# Side-chain swaps in a nanobody against a NifU N-terminal domain

The surface this nanobody covers is built from several helices, an adjoining loop and short stretches of strand, and it mixes polar and acidic side chains with small nonpolar patches. It belongs to a NifU N-terminal domain-containing protein of the NIF iron-sulfur cluster assembly system, from Candidatus Paceibacterota. Binding has not been measured: all structures and outcomes here are computed.

Target sequence: MPEDLYQEQIIEAASNPANMGELSEFDVATREVSNSCGDAFSVQIKLSKDRAVAEDIKWQGNGCAIGMAAMSLVSSACVEQPVSLILKWGEKEMLENLGLDHISPSRSKCMMLGLRTIQSCLKKL

Starting nanobody: QVQLVESGGALVQPGGSLRLSCAASGFRFSLYAMRWYRQAPGKEREWVAGMSGFKGYASYEDSVKGRFTISRDDARNTVYLQMNSLKPEDTAVYYCNVDRGGNYWGQGTQVTVSS

In silico complex, binder last:
């Protein structure tokens, strides 16, 4: 059970994160959002002209391996996707993306922070 | 060492079809979104299509919607771009891309649509 959280996929994504950094131009951003796991992320999003598509996303922050991997994978999944689709994603989508069948409630908070940070940012529209 | 190798570019007539491939190596392919870009002479590189590793959601630039289809084969570490109903304005070098601790690009493959 603990070994599932250290799967090669999670280590890879946490060590080589997608979309980490800053945008020179963006339409919406969050300040740091944190959780009880000690993870903390901030996000910047550039939108299409009609605001229907998340054209680009950058994030900064730190966290546990699950939190970092989840942030990396979800940021990669969001780029060039409809805002309406991203807002519908939940725990099922994150579990599938990480290759996990289940997760403890405390680990789920770490897994979900990245997605919720992106969704919170998009709701500022 | 991350490598992306595009292939399949050719000279075709308007209305024709091509399938581009991008073979990836040196990373956990399935974890990352894969993207196609293109660059025509005298223009900036522009995004064409992307496919997430997150349940394979695909997205397309407006001018190629309905004509191009991105797909991926995680077992072969390969992303494809099926291009149908090709037009002269599709002429460009096509590049495969991944953002994995930074952006990586392939060498590109030339697509030329001309009579």
């Amino acid at each position: 059970m603990p070994e599932d959280l250290y799967q090669e996929q999670i280590i890879e994504a946490a060590s080589n994160p997608a979309n980490m950094g800053e945008l020179s131009e963006f339409d919406v951003a969050t300040r740091e959002v944190s959780n009880s796991c000690g993870d903390a992320f901030s996000v910047q999003i550039k939108l299409s002209k009609d605001r229907a598509v998340a054209e680009d996303i950058k994030w900064q922050g730190n966290g546990c391996a699950i939190g970092m991997a989840a942030m990396s994978l979800v940021s990669s999944a969001c780029v060039e996707q409809p805002v309406s689709l991203i807002l519908k994603w939940g725990e099922k989508e994150m579990l599938e993306n990480l290759g996990l069948d289940h997760i403890s409630p405390s680990r789920s908070k770490c897994m979900m922070l990245g997605l919720r940070t992106i969704q919170s940012c998009l709701k500022k529209l | 060492q991350v490598q992306l190798v595009e292939s399949g570019g050719a000279l075709v007539q308007p209305g024709g079809s091509l399938r581009l491939s991008c073979a990836a190596s040196g990373f956990r392919f399935s974890l990352y979104a894969m993207r196609w870009y293109r660059q025509a002479p005298g223009k900036e590189r522009e995004w064409v299509a992307g496919m997430s590793g997150f349940k394979g959601y695909a997205s397309y630039e407006d001018s190629v919607k309905g004509r191009f289809t991105i797909s991926r084969d995680d077992a072969r570490n390969t992303v494809y771009l099926q291009m149908n109903s090709l037009k002269p304005e599709d002429t460009a070098v096509y590049y495969c891309n991944v953002d994995r601790g930074g952006n990586y690009w392939g060498q590109g493959t030339q697509v030329t649509v001309s009579s």

Residues are numbered sequentially along each chain, without an antibody numbering scheme. Each step makes one swap in the binder and compares it with the reference, the best design up to that point.

## Step 1: p.Gly101Asp

In CDR3, p.Gly101Asp leaves the binder's predicted hold on the target about as it was. Aspartate keeps glycine's backbone hydrogen bond to target Pro17 and adds packing against target Asn16 and Pro17, to no evident benefit. The starting design remains the reference.

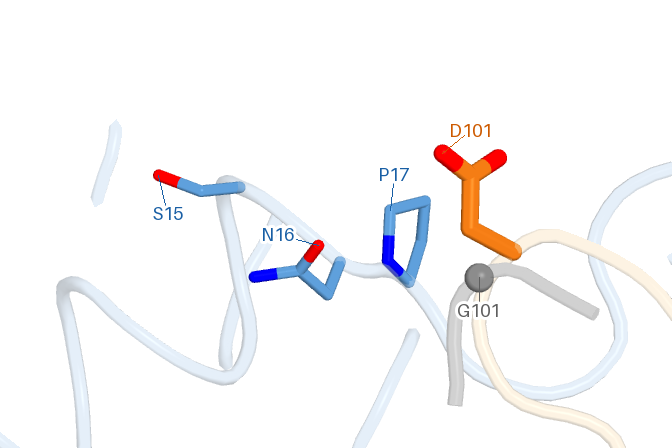
The p.Gly101Asp swap beside target Ser15, Asn16 and Pro17, with the old side chain gray, the new one orange and target residues blue. Only one of the repeated predictions is pictured each time, with dashes for its possible hydrogen bonds; some don't hold up in repeat predictions, and the text doesn't count them.

## Step 2: p.Asp99His

The p.Asp99His variant should bind less tightly than the reference. In CDR3, Asp99 forms a salt bridge with target Lys58 and a hydrogen bond to the backbone of target Asn19. Histidine, larger and lacking the negative charge, makes neither and only grazes Asn19. Aspartate stays.

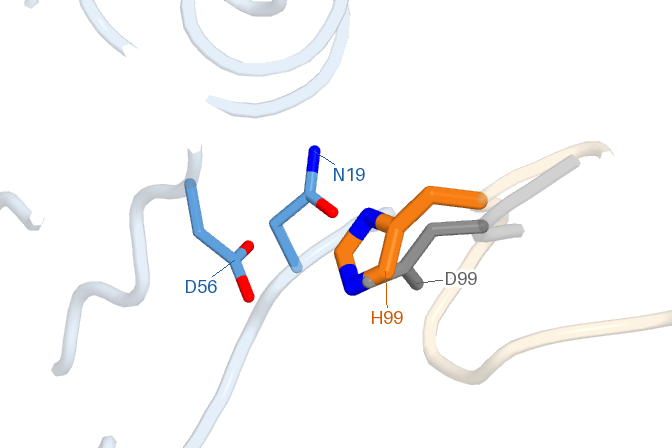
The p.Asp99His swap near target Asn19 and Asp56, with the old binder laid onto the new pose.

## Step 3: p.Ser52Gly

Taken on its own, p.Ser52Gly appears neutral for predicted binding. CDR2 loses the serine's packing on target Ala77, while binder Gly53 gains a backbone hydrogen bond to target Ser76 and binder Ser59 a hydrogen bond to target Glu80. Asp99 loses its bond to target Asn19. Gains and losses may cancel, and serine is retained.

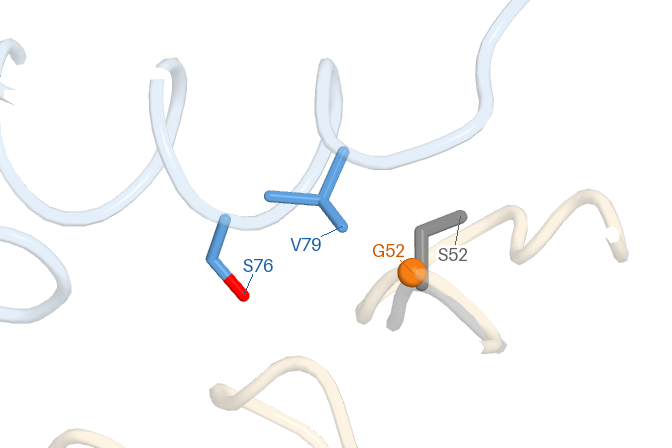
The p.Ser52Gly swap near target Ser76 and Val79, with the old binder laid onto the new pose.

## Step 4: p.Phe54Lys

With p.Phe54Lys, the modelled grip is essentially unchanged. The CDR2 phenylalanine rests on target Ala77 and Asn97, whereas lysine only brushes target Gln9 and Asn97. The binder's Gly53 and Ser59 gain the same bonds as in step 3, perhaps making up for the ring. The swap is not adopted.

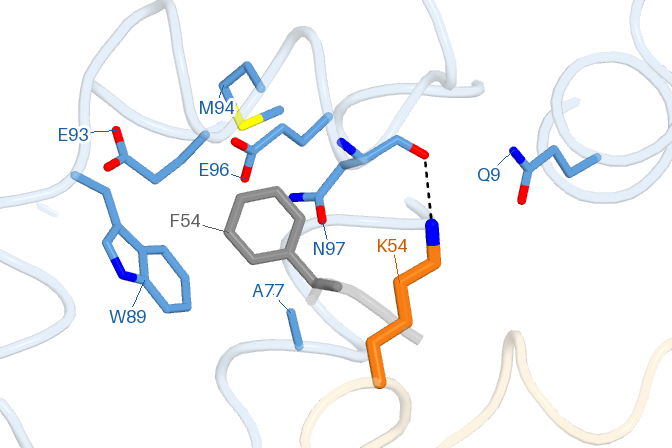
The p.Phe54Lys swap among target residues including Ala77, Glu93, Glu96 and Asn97.

## Step 5: p.Asp99Tyr

The p.Asp99Tyr variant is expected to bind far less tightly than the reference. No reliable pose emerges, so its contacts cannot be read. A bulky neutral ring cannot reproduce aspartate's charge pairing with target Lys58, which is a likely cause. The variant is dropped.

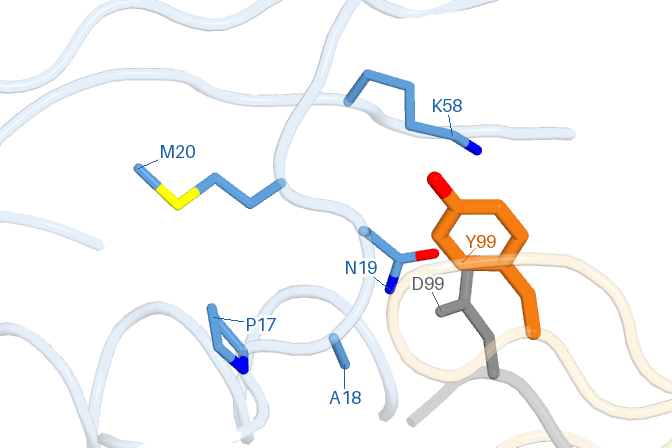
The p.Asp99Tyr swap near target Ala18, Asn19 and Lys58.

## Step 6: p.Tyr32Asp

By itself, p.Tyr32Asp strongly disfavors predicted binding. In CDR1, Tyr32 packs against target Glu12 and Ala18 and hydrogen-bonds to Glu12 and the backbone of target Asn16. The variant cannot be placed with confidence. Aspartate is probably too short for these contacts and may be repelled by Glu12, so tyrosine stays.

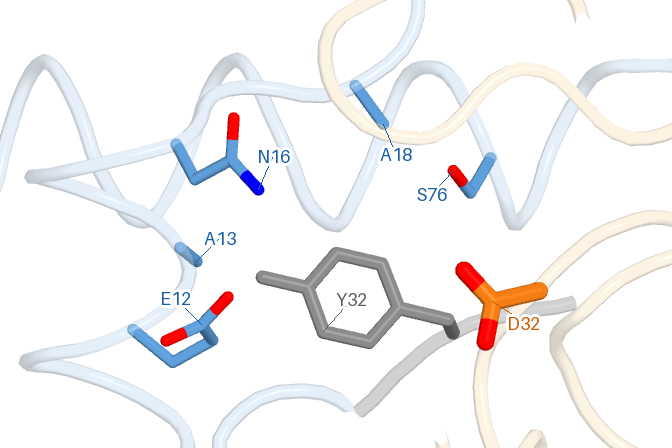
The p.Tyr32Asp swap near target Glu12, Asn16 and Ala18.

## Step 7: p.Leu31Glu

The swap p.Leu31Glu loosens the predicted hold. Leucine in CDR1 lies against target Gln9, Glu12 and Leu73; glutamate keeps Gln9 and Leu73 but loses Glu12. Binder Ala33 also loses its backbone hydrogen bond to target Ser76. An acid seems ill suited to this partly nonpolar, partly acidic patch, and leucine is kept.

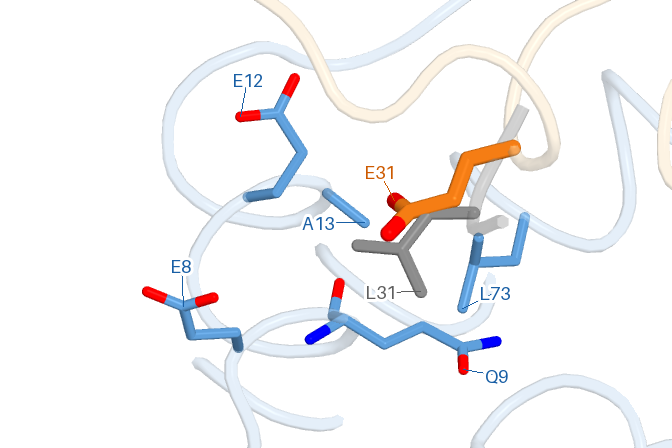
The p.Leu31Glu swap near target Gln9, Glu12 and Leu73.

## Step 8: p.Lys55Thr

The p.Lys55Thr variant should bind more tightly than the reference. The CDR2 lysine hardly reaches target Glu96, whereas threonine hydrogen-bonds to target Gln81. Binder Arg35 gains a hydrogen bond to target Asn19 as Asp99 loses its own, and the Gly53 and Ser59 bonds appear again. Those last two also accompanied neutral swaps, so the short, well-placed polar side chain is a likelier source of the gain. This variant becomes the reference.

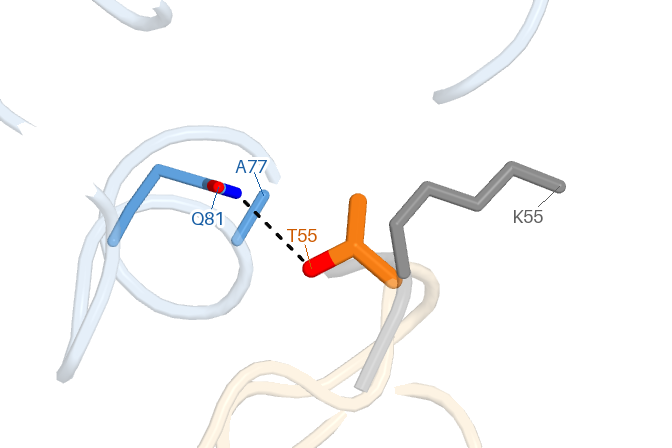
The p.Lys55Thr swap near target Ala77 and Gln81, with the old binder laid onto the new pose.

## Step 9: p.Arg100Tyr

Added to that design, p.Arg100Tyr favors predicted binding. The CDR3 arginine has a salt bridge to target Glu12 and both packs against and hydrogen-bonds to target Asn16. Tyrosine packs against and hydrogen-bonds to both. Binder Arg28 picks up a salt bridge to Glu12, while binder Tyr32 loses its hydrogen bond there and gains packing on target Leu73. A ring with a polar tip seems to suit this site, and the variant is the new reference.

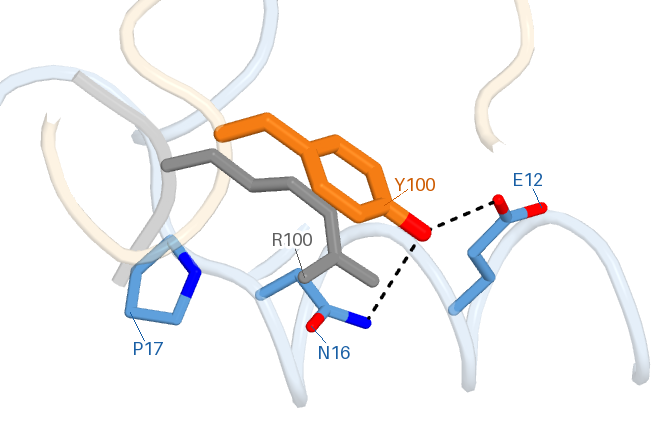
The p.Arg100Tyr swap beside target Glu12, Asn16 and Pro17.

## Step 10: p.Gly101Ile

The swap p.Gly101Ile leaves the predicted hold far looser. Glycine now makes backbone hydrogen bonds with target Asn16 and Pro17, but the variant has no dependable pose. Since aspartate was tolerated in the starting design, the difficulty may be isoleucine's branched, nonpolar bulk so near the backbone. Glycine remains.

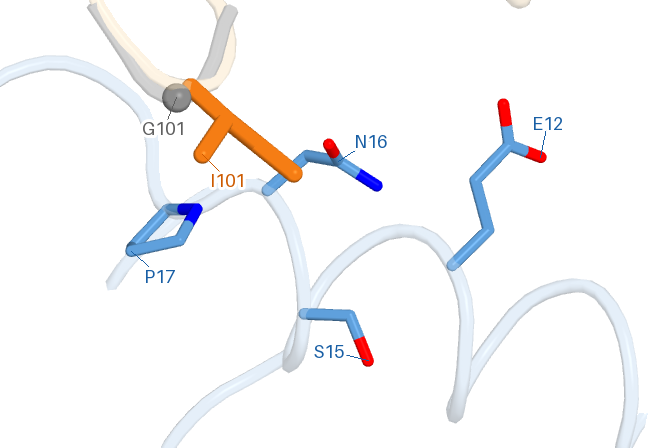
The p.Gly101Ile swap near target Asn16 and Pro17, with the variant laid onto the earlier design's pose.

## Step 11: p.Phe29Val

The p.Phe29Val variant is predicted to bind more tightly than the reference. Neither side chain makes steady contact with the target. Next door in CDR1, Arg28 exchanges its packing and its salt bridge to target Glu12 for a hydrogen bond to target Gln9. The contacts do not explain the gain, though the loop may settle differently. Valine is carried into the new reference.

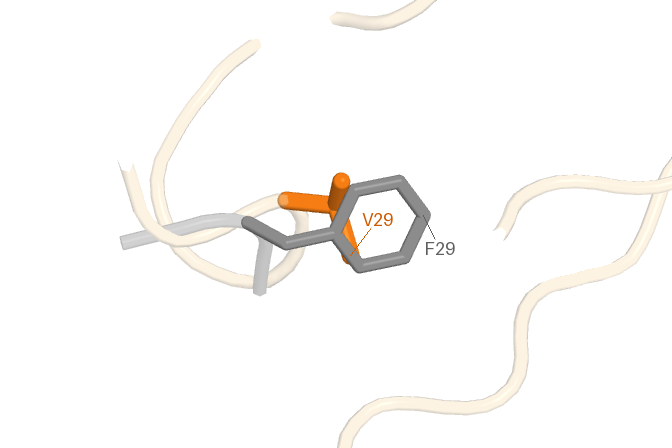
The p.Phe29Val swap, with no target residue close enough to be drawn.

## Step 12: p.Leu31Glu

In this newer background, p.Leu31Glu strongly disfavors predicted binding. Glutamate retains leucine's packing on target Gln9 and adds a hydrogen bond to it, but lies close to the like charge of target Glu12. Binder Arg28 shifts from Gln9 back to Glu12. Repulsion plausibly outweighs the added bond, and leucine again stays.

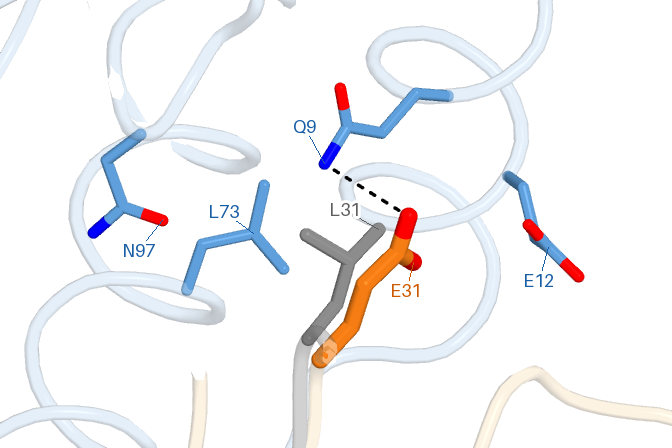
The p.Leu31Glu swap near target Gln9, Glu12, Leu73 and Asn97.

## Step 13: p.Tyr57Ile

With p.Tyr57Ile, the modelled grip is much looser. The CDR2 tyrosine packs against target Pro82, while isoleucine only skims target Glu80, Gln81 and Pro82. The binder's framework Trp47 also loses its packing on Glu80. Aromatic rings stack well on proline, and a shorter aliphatic group seems a poor substitute. Tyrosine is retained.

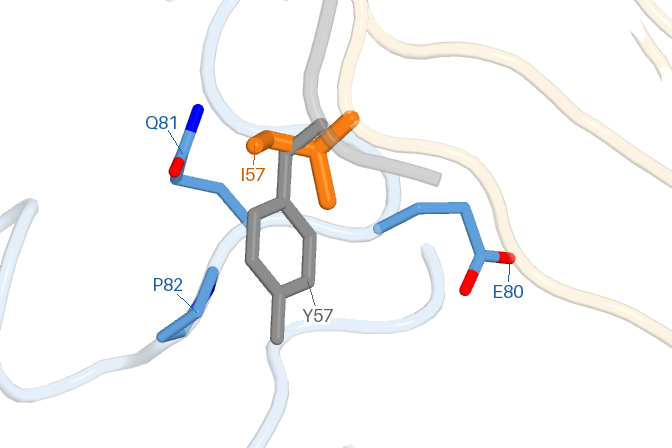
The p.Tyr57Ile swap beside target Glu80, Gln81 and Pro82.

## Step 14: p.Tyr100Thr

The p.Tyr100Thr variant should bind less tightly than the reference. Tyrosine packs against and hydrogen-bonds to target Asn16, which threonine scarcely touches, and binder Gly101 loses its backbone bond to the same residue. Both side chains carry a hydroxyl, so reach probably matters. The reference stands.

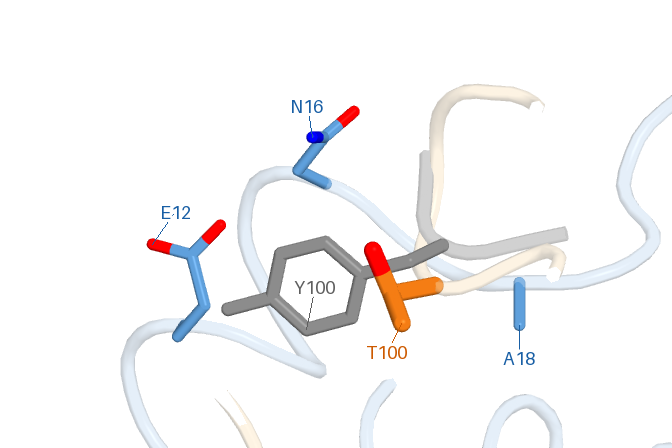
The p.Tyr100Thr swap near target Glu12, Asn16 and Ala18.

## Step 15: p.Phe54Ser

Taken alone, p.Phe54Ser appears to disfavor modelled binding. Phenylalanine now lies against target Glu96 and Asn97, while serine makes only glancing contact with target Ala77 and Asn97. Lysine was tolerated in the starting design, so size may count for more than aromaticity, although the backgrounds differ. Phenylalanine is kept.

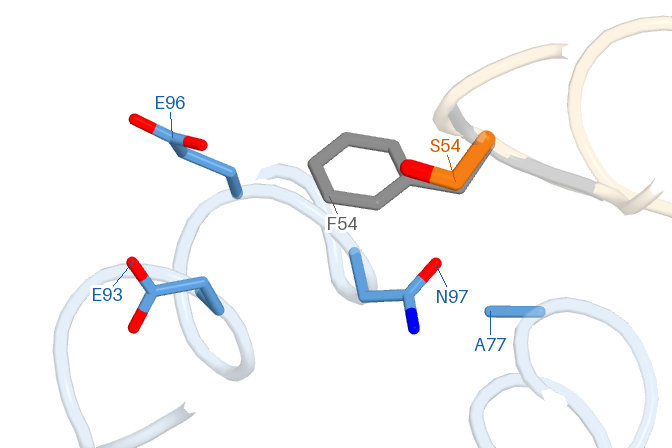
The p.Phe54Ser swap near target Ala77, Glu96 and Asn97.

## Step 16: p.Gly53Ile

The swap p.Gly53Ile greatly loosens the predicted hold. Isoleucine packs on target Leu73, but glycine's backbone hydrogen bond to target Ser76 disappears. Binder Tyr32 loses contact with Leu73, and binder Ala33 with target Val79. The added side chain probably props CDR2 away from the helix, and the swap is discarded.

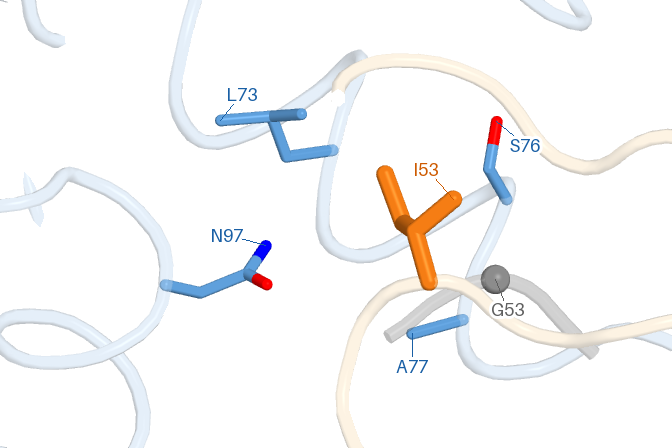
The p.Gly53Ile swap beside target Leu73, Ser76 and Ala77.

## Step 17: p.Asp99Ser

The p.Asp99Ser variant is expected to bind much less tightly than the reference. Aspartate here packs on target Ala18, bonds to the backbone of target Asn19 and pairs with target Lys58; serine yields no trustworthy pose. With small and large replacements both faring poorly, loss of the negative charge is the simplest shared explanation. Aspartate remains.

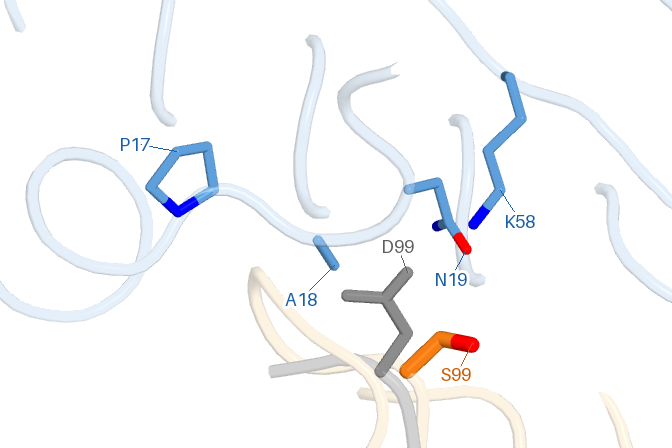
The p.Asp99Ser swap near target Ala18, Asn19 and Lys58, with the variant laid onto the earlier design's pose.

## Step 18: p.Gly53Phe

On its own, p.Gly53Phe heavily disfavors predicted binding. Glycine brings the binder's backbone within hydrogen-bonding distance of target Ser76, whereas the variant finds no convincing placement. As with isoleucine, there seems to be too little room for a bulky side chain. The reference is unchanged.

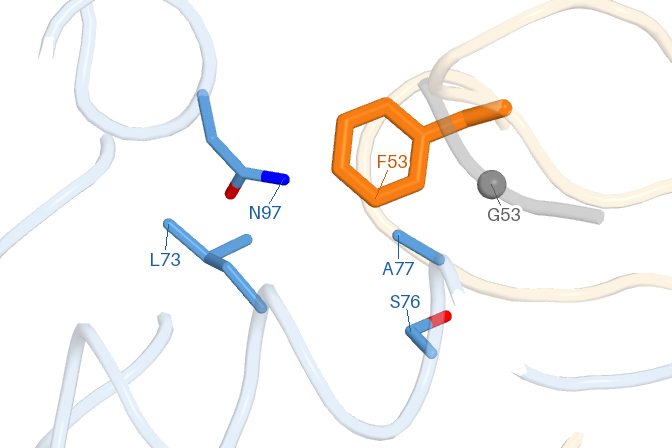
The p.Gly53Phe swap near target Leu73, Ser76 and Ala77.

## Step 19: p.Met51Gly

With p.Met51Gly, the computed hold is far looser. Both residues make only marginal contact around target Glu80. However, binder Gly53 loses its backbone bond to target Ser76, and binder Phe54 gains packing on target Trp89 and Glu93. Methionine may support the shape of CDR2, which glycine would leave more flexible. Methionine stays.

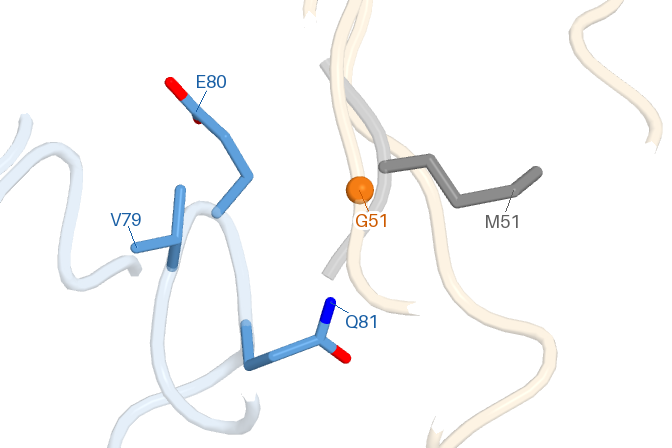
The p.Met51Gly swap near target Val79, Glu80 and Gln81.

## The resulting design

The best design is the reference from step 11, carrying p.Phe29Val, p.Lys55Thr and p.Arg100Tyr. It is predicted to bind far better than the starting nanobody, with a confidently modelled interface.

Final nanobody: QVQLVESGGALVQPGGSLRLSCAASGFRVSLYAMRWYRQAPGKEREWVAGMSGFTGYASYEDSVKGRFTISRDDARNTVYLQMNSLKPEDTAVYYCNVDYGGNYWGQGTQVTVSS

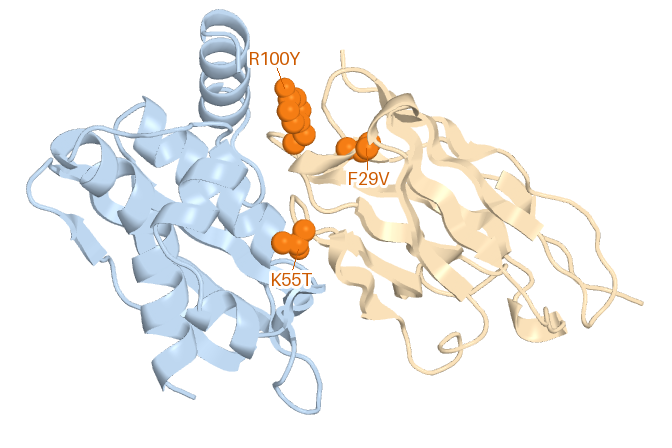
The whole final complex, with the target pale blue, the binder pale orange and side chains that differ from the start as orange spheres.

## What this target wants from a binder

In CDR3, the predictions favor aspartate at 99 facing target Lys58, a long, hydrogen-bonding tyrosine at 100 against target Asn16, and glycine at 101 for backbone pairing with that loop. In CDR1, they favor leucine at 31 beside target Gln9, tyrosine at 32 against target Ala18 and Leu73 and, for unclear reasons, valine at 29.

In CDR2, they favor methionine at 51, glycine at 53 next to target Ser76, a large side chain at 54 by target Asn97, threonine at 55 for target Gln81, and an aromatic ring at 57 on target Pro82.

The predictions argue against acids at binder positions 31 and 32 near target Glu12, bulk at 53, isoleucine at 101, losing the charge at 99, and shrinking the side chains at 51, 54, 57 or 100.